Editing a nanobody against a VOC family virulence protein

The target is a VOC family virulence protein from a Chloroflexota bacterium.

Target sequence: MVEVLAMDHIVLRVSDVERSLNWYTDMLGLTPVRADEWRRGECPFPSVRISADTIIDLIDGDVDHNARNLDHFCMVVSAESMDEVRRSSAYDIVRDPDFALFGARGMADGLYIRDPDGNEIELRAYSGA

Starting nanobody, numbered sequentially along the chain: QVQLVESVGGLVQPGDSLRLSCAASGPTSRIHLTAWFRQVPGKEREFVSHISRSGRTHYADSVEGRFTISRDSAKRTVYLQMNTLAPEDTAAYYCAAWVPLSADRSVLEFERSWGQGTLVTVSS

Predicted structure:
Amino acid sequence: MVEVLAMDHIVLRVSDVERSLNWYTDMLGLTPVRADEWRRGECPFPSVRISADTIIDLIDGDVDHNARNLDHFCMVVSAESMDEVRRSSAYDIVRDPDFALFGARGMADGLYIRDPDGNEIELRAYSGA
Amino acid sequence: QVQLVESVGGLVQPGDSLRLSCAASGPTSRIHLTAWFRQVPGKEREFVSHISRSGRTHYADSVEGRFTISRDSAKRTVYLQMNTLAPEDTAAYYCAAWVPLSADRSVLEFERSWGQGTLVTVSS
């Protein structure tokens, strides 16, 4: 029997690796992984770190906005971060429902933003998070 | 296997231009990232520039503004145009390519293939 223990990573194909790397680090505060090595040609792609055990790989590739299979992915942020995103004009907020959204720990406040290639990201905040 | 062959370099004067080419053979459609490096004897190999499959470029600070990397996909060739050459650009120049281990590119493990290198000498 297979026993899944955790999500290790996802891979995003992006049209501009430097742009996406900077967006995830500057706009969402994610920590770069192998970014300097990638800029020096010492590895084939960089990543950004969500948590100790989970990263997002950013790999150069063609992006077809009309053929998306992944509807969105979700990252947990603090309530203060939700407020910051809502106040800021820097984020491309695509949906901000006035009702709670179902997720892994139940119902929570959440909103959806768009990254530089049009990937939709749900940001959600749980009580006491 | 991807094989890379650099063009013949040369002896040039300060201020001259030179264009290097890196011709690729084998399963070249799988190349993910092509880069130029250079090495002066006794020193570590130094990054010069790279170009991604989608055409995005990046340059070392020491060459930005003077060197241009480009690609002709029909000829399976990556070029390095070197303008305003100075004696400190004297080095063996190598092209390198990151190539996925899997033919269908669904496996994101890579190996790096290297050319044999070519000498560029800028007289002092």

All structures and binding outcomes here come from computed models, not measurements.

1. The binder's S52 hydrogen-bonds to target D60, while its R112 forms a salt bridge with target E42 and hydrogen-bonds to the G41 backbone. What would you anticipate from S to T at position 52 with R to T at position 112? A large decline in predicted binding. T52 keeps its bond, but T112 has no steady contact, and binder H50 and R56 lose their bonds to the target backbone. Threonine is probably too short to replace the charged arginine, though neither edit is tested alone.

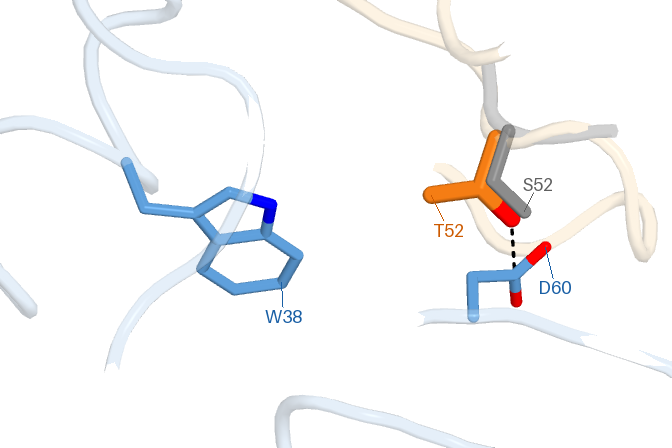
S to T at position 52 near target W38 and D60, with the old side chain gray, the new one orange and target residues blue. Only one of the repeated predictions is pictured each time, with dashes for its possible hydrogen bonds; some don't hold up in repeat predictions, and the text doesn't count them.

2. The binder's H58, in CDR2, has no stable contact with the target. Does H to V at position 58 hurt binding? No, it is predicted to help, and this variant becomes the working design. V58 rests against target W38 and R39, where a compact nonpolar group plausibly suits the tryptophan ring and the arginine's hydrocarbon stem.

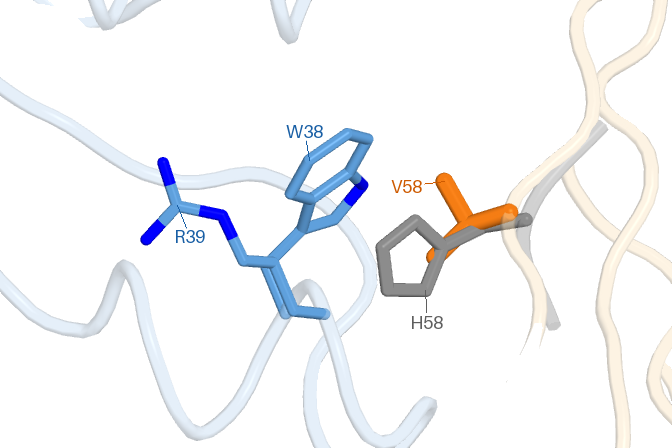
H to V at position 58, with target W38 and R39.

3. The binder's S52 hydrogen-bonds to target D60. Does S to D at position 52 leave affinity intact? No, predicted affinity drops. D52 puts a negative charge beside D60, binder H32 loses its packing there, and binder R56 loses its bond to target S15. Repulsion between the carboxylates is the likely cause.

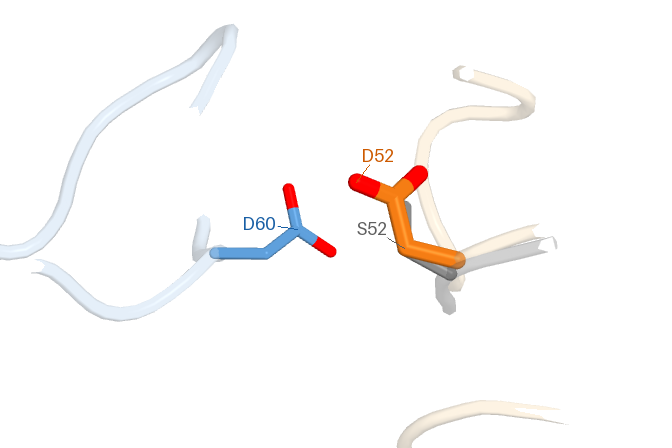
S to D at position 52, with target D60.

4. In CDR3, the binder's F110 lies against target P44, F45 and I59. What would you expect from F to I at position 110? A large predicted decline. The complex cannot be modelled with confidence, so the new contacts are unknown. A smaller, branched side chain may cover this nonpolar patch less well than a flat ring.

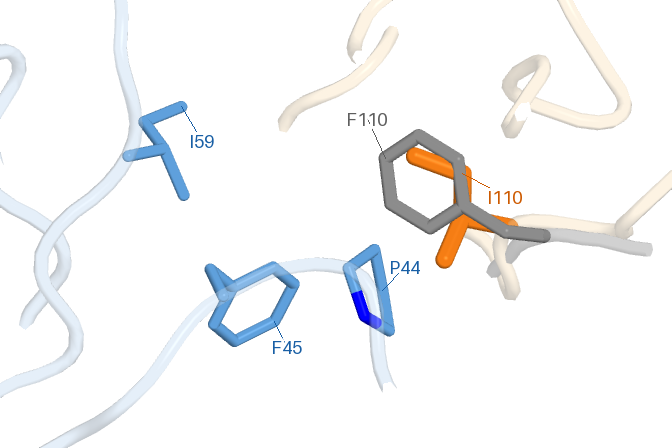
F to I at position 110, with target P44, F45 and I59.

5. The binder's S54 hydrogen-bonds to target D60 through both backbone and side chain. Its R105 makes a backbone hydrogen bond to target R13, despite their like charges. Does S to Y at position 54 with R to Y at position 105 hurt binding? Yes, predicted binding suffers. Y54 lies along target D60, G61 and D62, and Y105 meets target I59, but those hydrogen bonds vanish. Packing seems a poor substitute for them, although the two edits' effects cannot be separated.

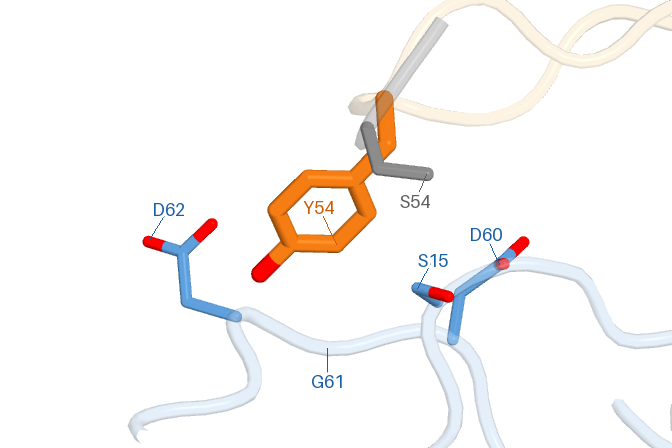
S to Y at position 54, with target S15, D60, G61 and D62.

6. The binder's S54 bonds to target D60, and its F110 covers target P44, F45 and I59. Does S to W at position 54 with F to I at position 110 leave affinity intact? No, predicted affinity drops sharply, and no reliable arrangement of the complex emerges. I110 alone does the same in variant 4, so the effect of W54 is unclear.

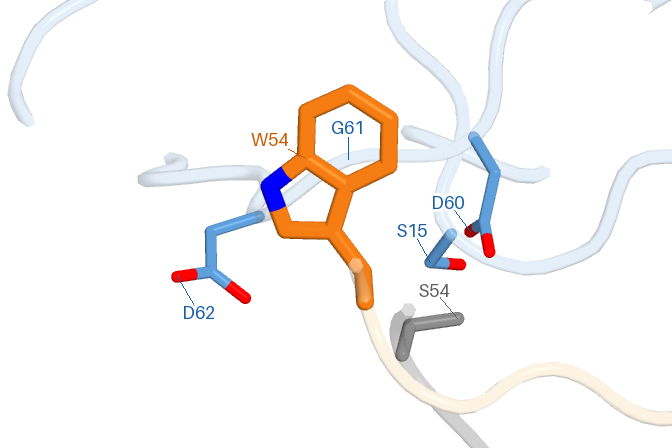
S to W at position 54, with target S15, D60, G61 and D62.

7. In CDR2, the binder's R56 forms a salt bridge with target D16 and hydrogen-bonds to the S15 backbone. What would you anticipate from R to H at position 56? A decline in modelled binding. H56 hydrogen-bonds to both residues, but the salt bridge is gone. Histidine is mostly neutral, so losing the charge pairing with little in return may explain the cost.

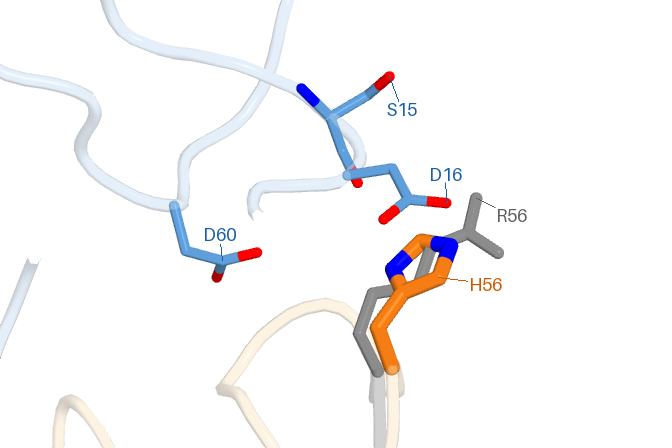
R to H at position 56, with target S15, D16 and D60.

8. The binder's L33, in CDR1, only grazes target W38, C43 and P44, while its L108, in CDR3, sits against target V11, F45 and I59. Does L to M at position 33 with L to N at position 108 hurt binding? No, it helps in the prediction, and both edits join V58 in the working design. M33 settles against W38 and P44, while N108 keeps only I59. Binder H50 gains a bond to the target's R39 backbone, and binder F47 loses contact with target G41. Flexible methionine may fit better than branched leucine, but neither edit can be credited alone.

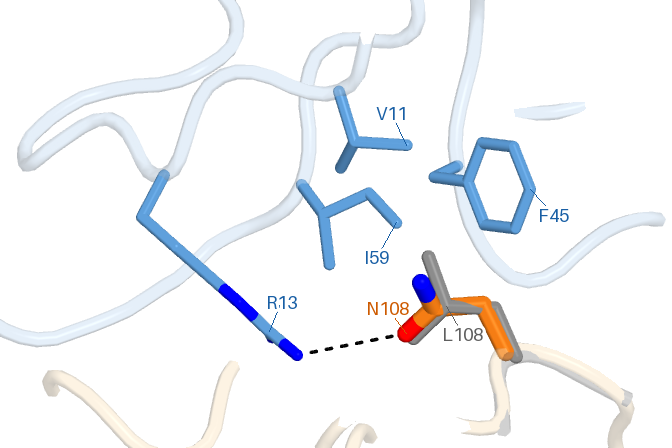
L to N at position 108, with target V11, R13, F45 and I59.

9. The binder's A103, in CDR3, makes no lasting target contact. Does A to P at position 103 leave affinity intact? Yes, predicted affinity holds, and without a gain the working design keeps alanine. P103 does not engage the target either, and the loop apparently tolerates its rigidity.

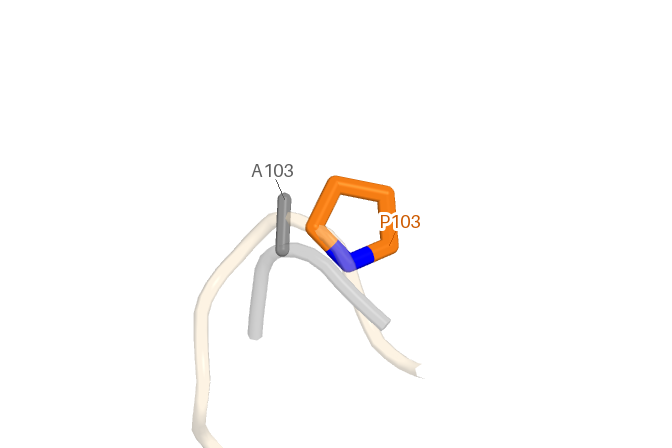
A to P at position 103, with no target residue near enough to draw.

10. The binder's R53, in CDR2, only brushes target D60. What would you expect from R to K at position 53? Essentially no predicted change, so R53 stays. K53 is just as marginal a contact, which probably explains why exchanging positive side chains matters little.

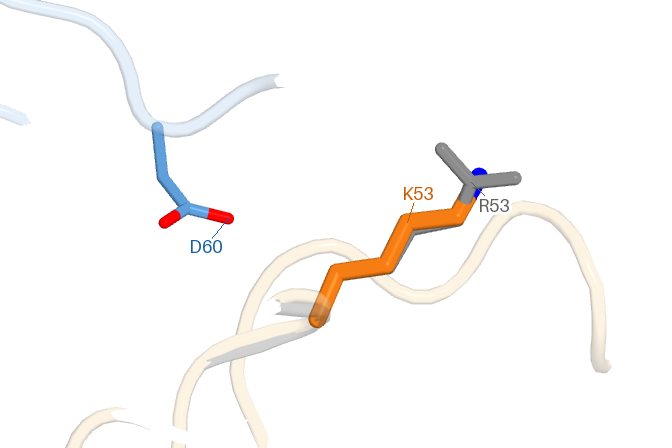
R to K at position 53, with target D60.

11. The binder's R53 skims target D60, while its R56 pairs with target D16 and bonds to S15. Does R to W at position 53 with R to N at position 56 hurt binding? No, predicted binding is essentially unchanged, and neither edit is kept. W53 gains a backbone hydrogen bond to D60, N56 retains both partners without the salt bridge, and binder M33 leaves target P44. The new bond may offset the losses, or asparagine may simply fit better than histidine.

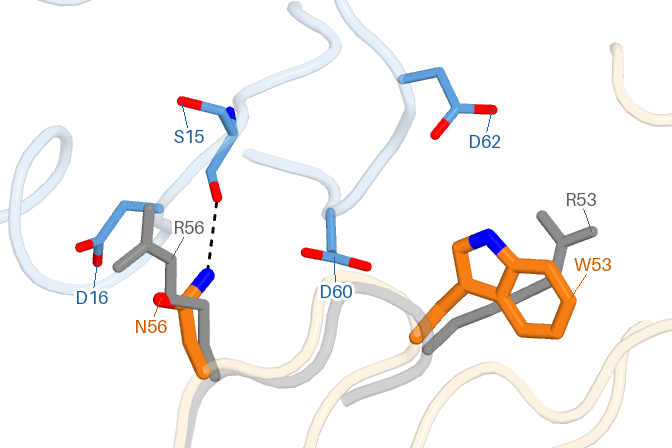
R to W at position 53 and R to N at position 56, with target S15, D16, D60 and D62.

12. The binder's F110 now rests on target P44 and F45, and its R53 hardly reaches target D60. Does R to S at position 53 with F to L at position 110 leave affinity intact? No, computed affinity drops. S53 hydrogen-bonds to D60, but L110 touches only P44, and binder W98 loses its contacts with target G41 and E42. The losses in CDR3 seem to outweigh the new bonds.

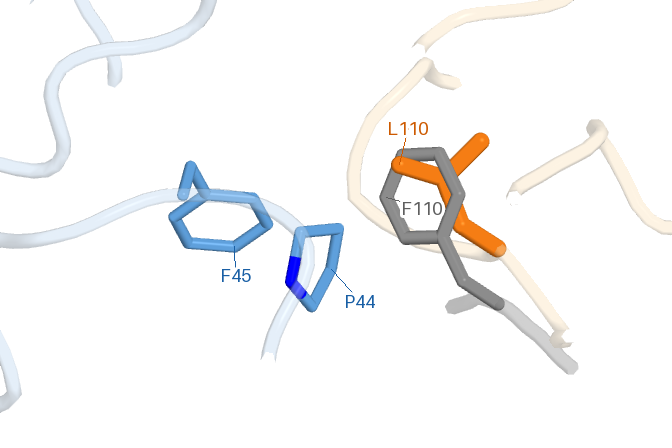
F to L at position 110, with target P44 and F45.

13. What would you anticipate from F to S at position 110, which replaces the binder's ring against target P44 and F45? A decline in predicted binding. S110 finds no steady partner, and binder N108 loses target I59. Binder V107 takes up contact with P44 and F45, but apparently cannot stand in for the ring.

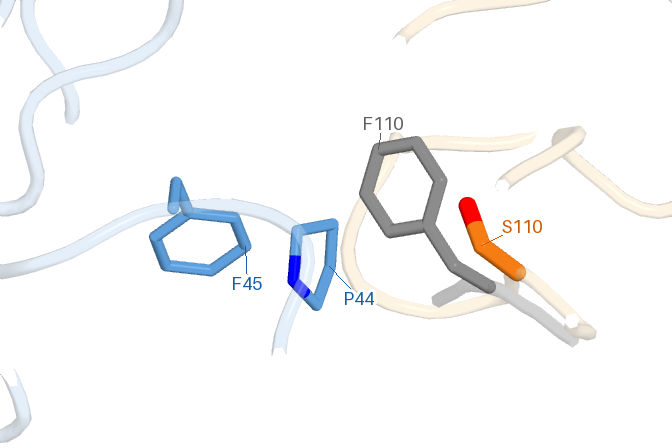
F to S at position 110, with target P44 and F45.

14. The binder's R105 makes a backbone bond to target R13, and its F110 contacts target P44 and F45. Does R to K at position 105 with F to L at position 110 hurt binding? Yes, it is predicted to. K105 disengages from the target and L110 gives up F45, so either loss could contribute.

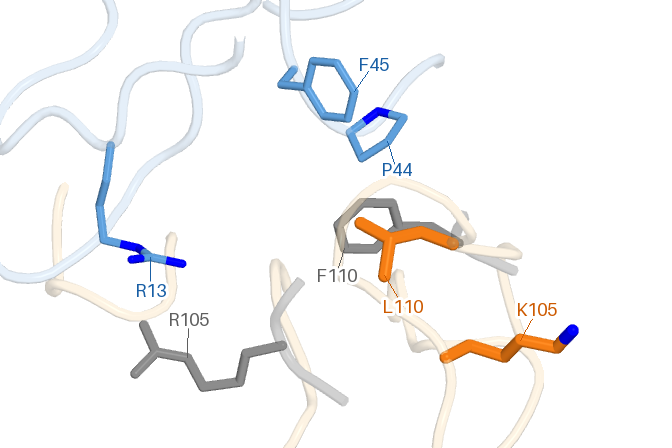
R to K at position 105 and F to L at position 110, with target R13, P44 and F45.

15. Does F to L at position 110 alone, at the binder's contact with target P44 and F45, leave affinity intact? No, predicted affinity drops. L110 keeps only P44, binder V107 picks up target F45 and I59, and binder N108 loses I59. This edit could therefore account for the declines in variants 12 and 14. The patch seems to need the ring's size and shape as well as its nonpolar character.

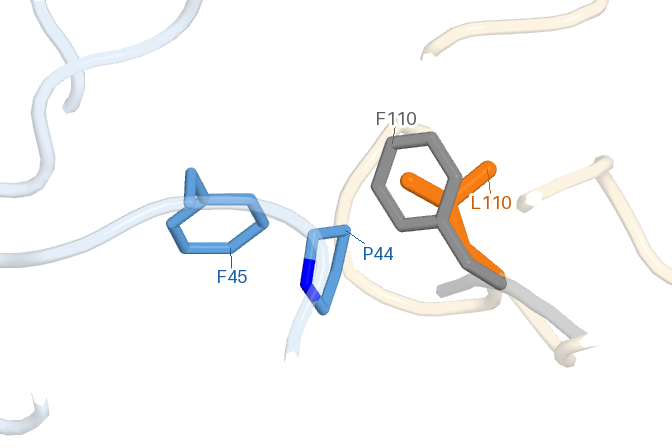
F to L at position 110, with target P44 and F45.

16. The binder's N108 touches target I59. What would you expect from N to Y at position 108? Essentially no change in predicted binding, so N108 stays. Y108 keeps I59 and adds target V11, but the extra contact brings no evident benefit, suggesting a tolerant position.

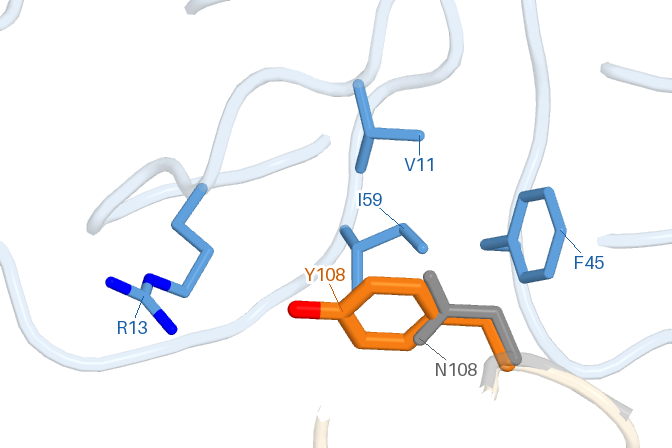
N to Y at position 108, with target V11, R13, F45 and I59.

The best design overall is variant 8, which carries L to M at position 33, H to V at position 58 and L to N at position 108. It is predicted to bind better than the start, with a confidently modelled interface.

Final sequence: QVQLVESVGGLVQPGDSLRLSCAASGPTSRIHMTAWFRQVPGKEREFVSHISRSGRTVYADSVEGRFTISRDSAKRTVYLQMNTLAPEDTAAYYCAAWVPLSADRSVNEFERSWGQGTLVTVSS

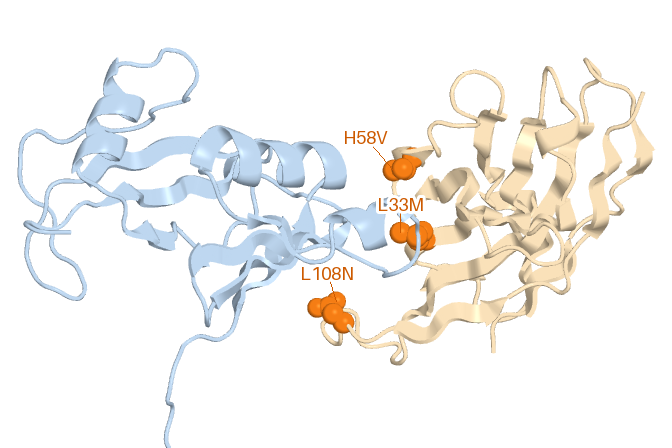
The final complex, with the target pale blue, the binder pale orange and the side chains that differ from the start as orange spheres.

The predictions favor a binder that covers the target's W38 to F45 stretch with well-fitted nonpolar side chains: phenylalanine at binder position 110 against target P44 and F45, and valine at 58 against target W38 and R39. Methionine at 33 adds packing nearby, though it is tested only alongside N108. Binder H32, H50, W98 and R112 hydrogen-bond to the backbone of this stretch, framework residues F37 and F47 lean against it, and the positive R112 also pairs with target E42.

Around target D60, the models favor small, neutral hydrogen-bonding residues, namely the serines at binder positions 52 and 54. Arginine at 56 suits target D16, although asparagine does about as well when accompanied by W53. Positions 53, 103 and 108 show some latitude. The predictions argue against a negative charge at 52, histidine at 56, and isoleucine, leucine or serine at 110. Less certainly, because the evidence comes from paired edits, they also discourage bulky rings at 54 and replacing R105 or R112.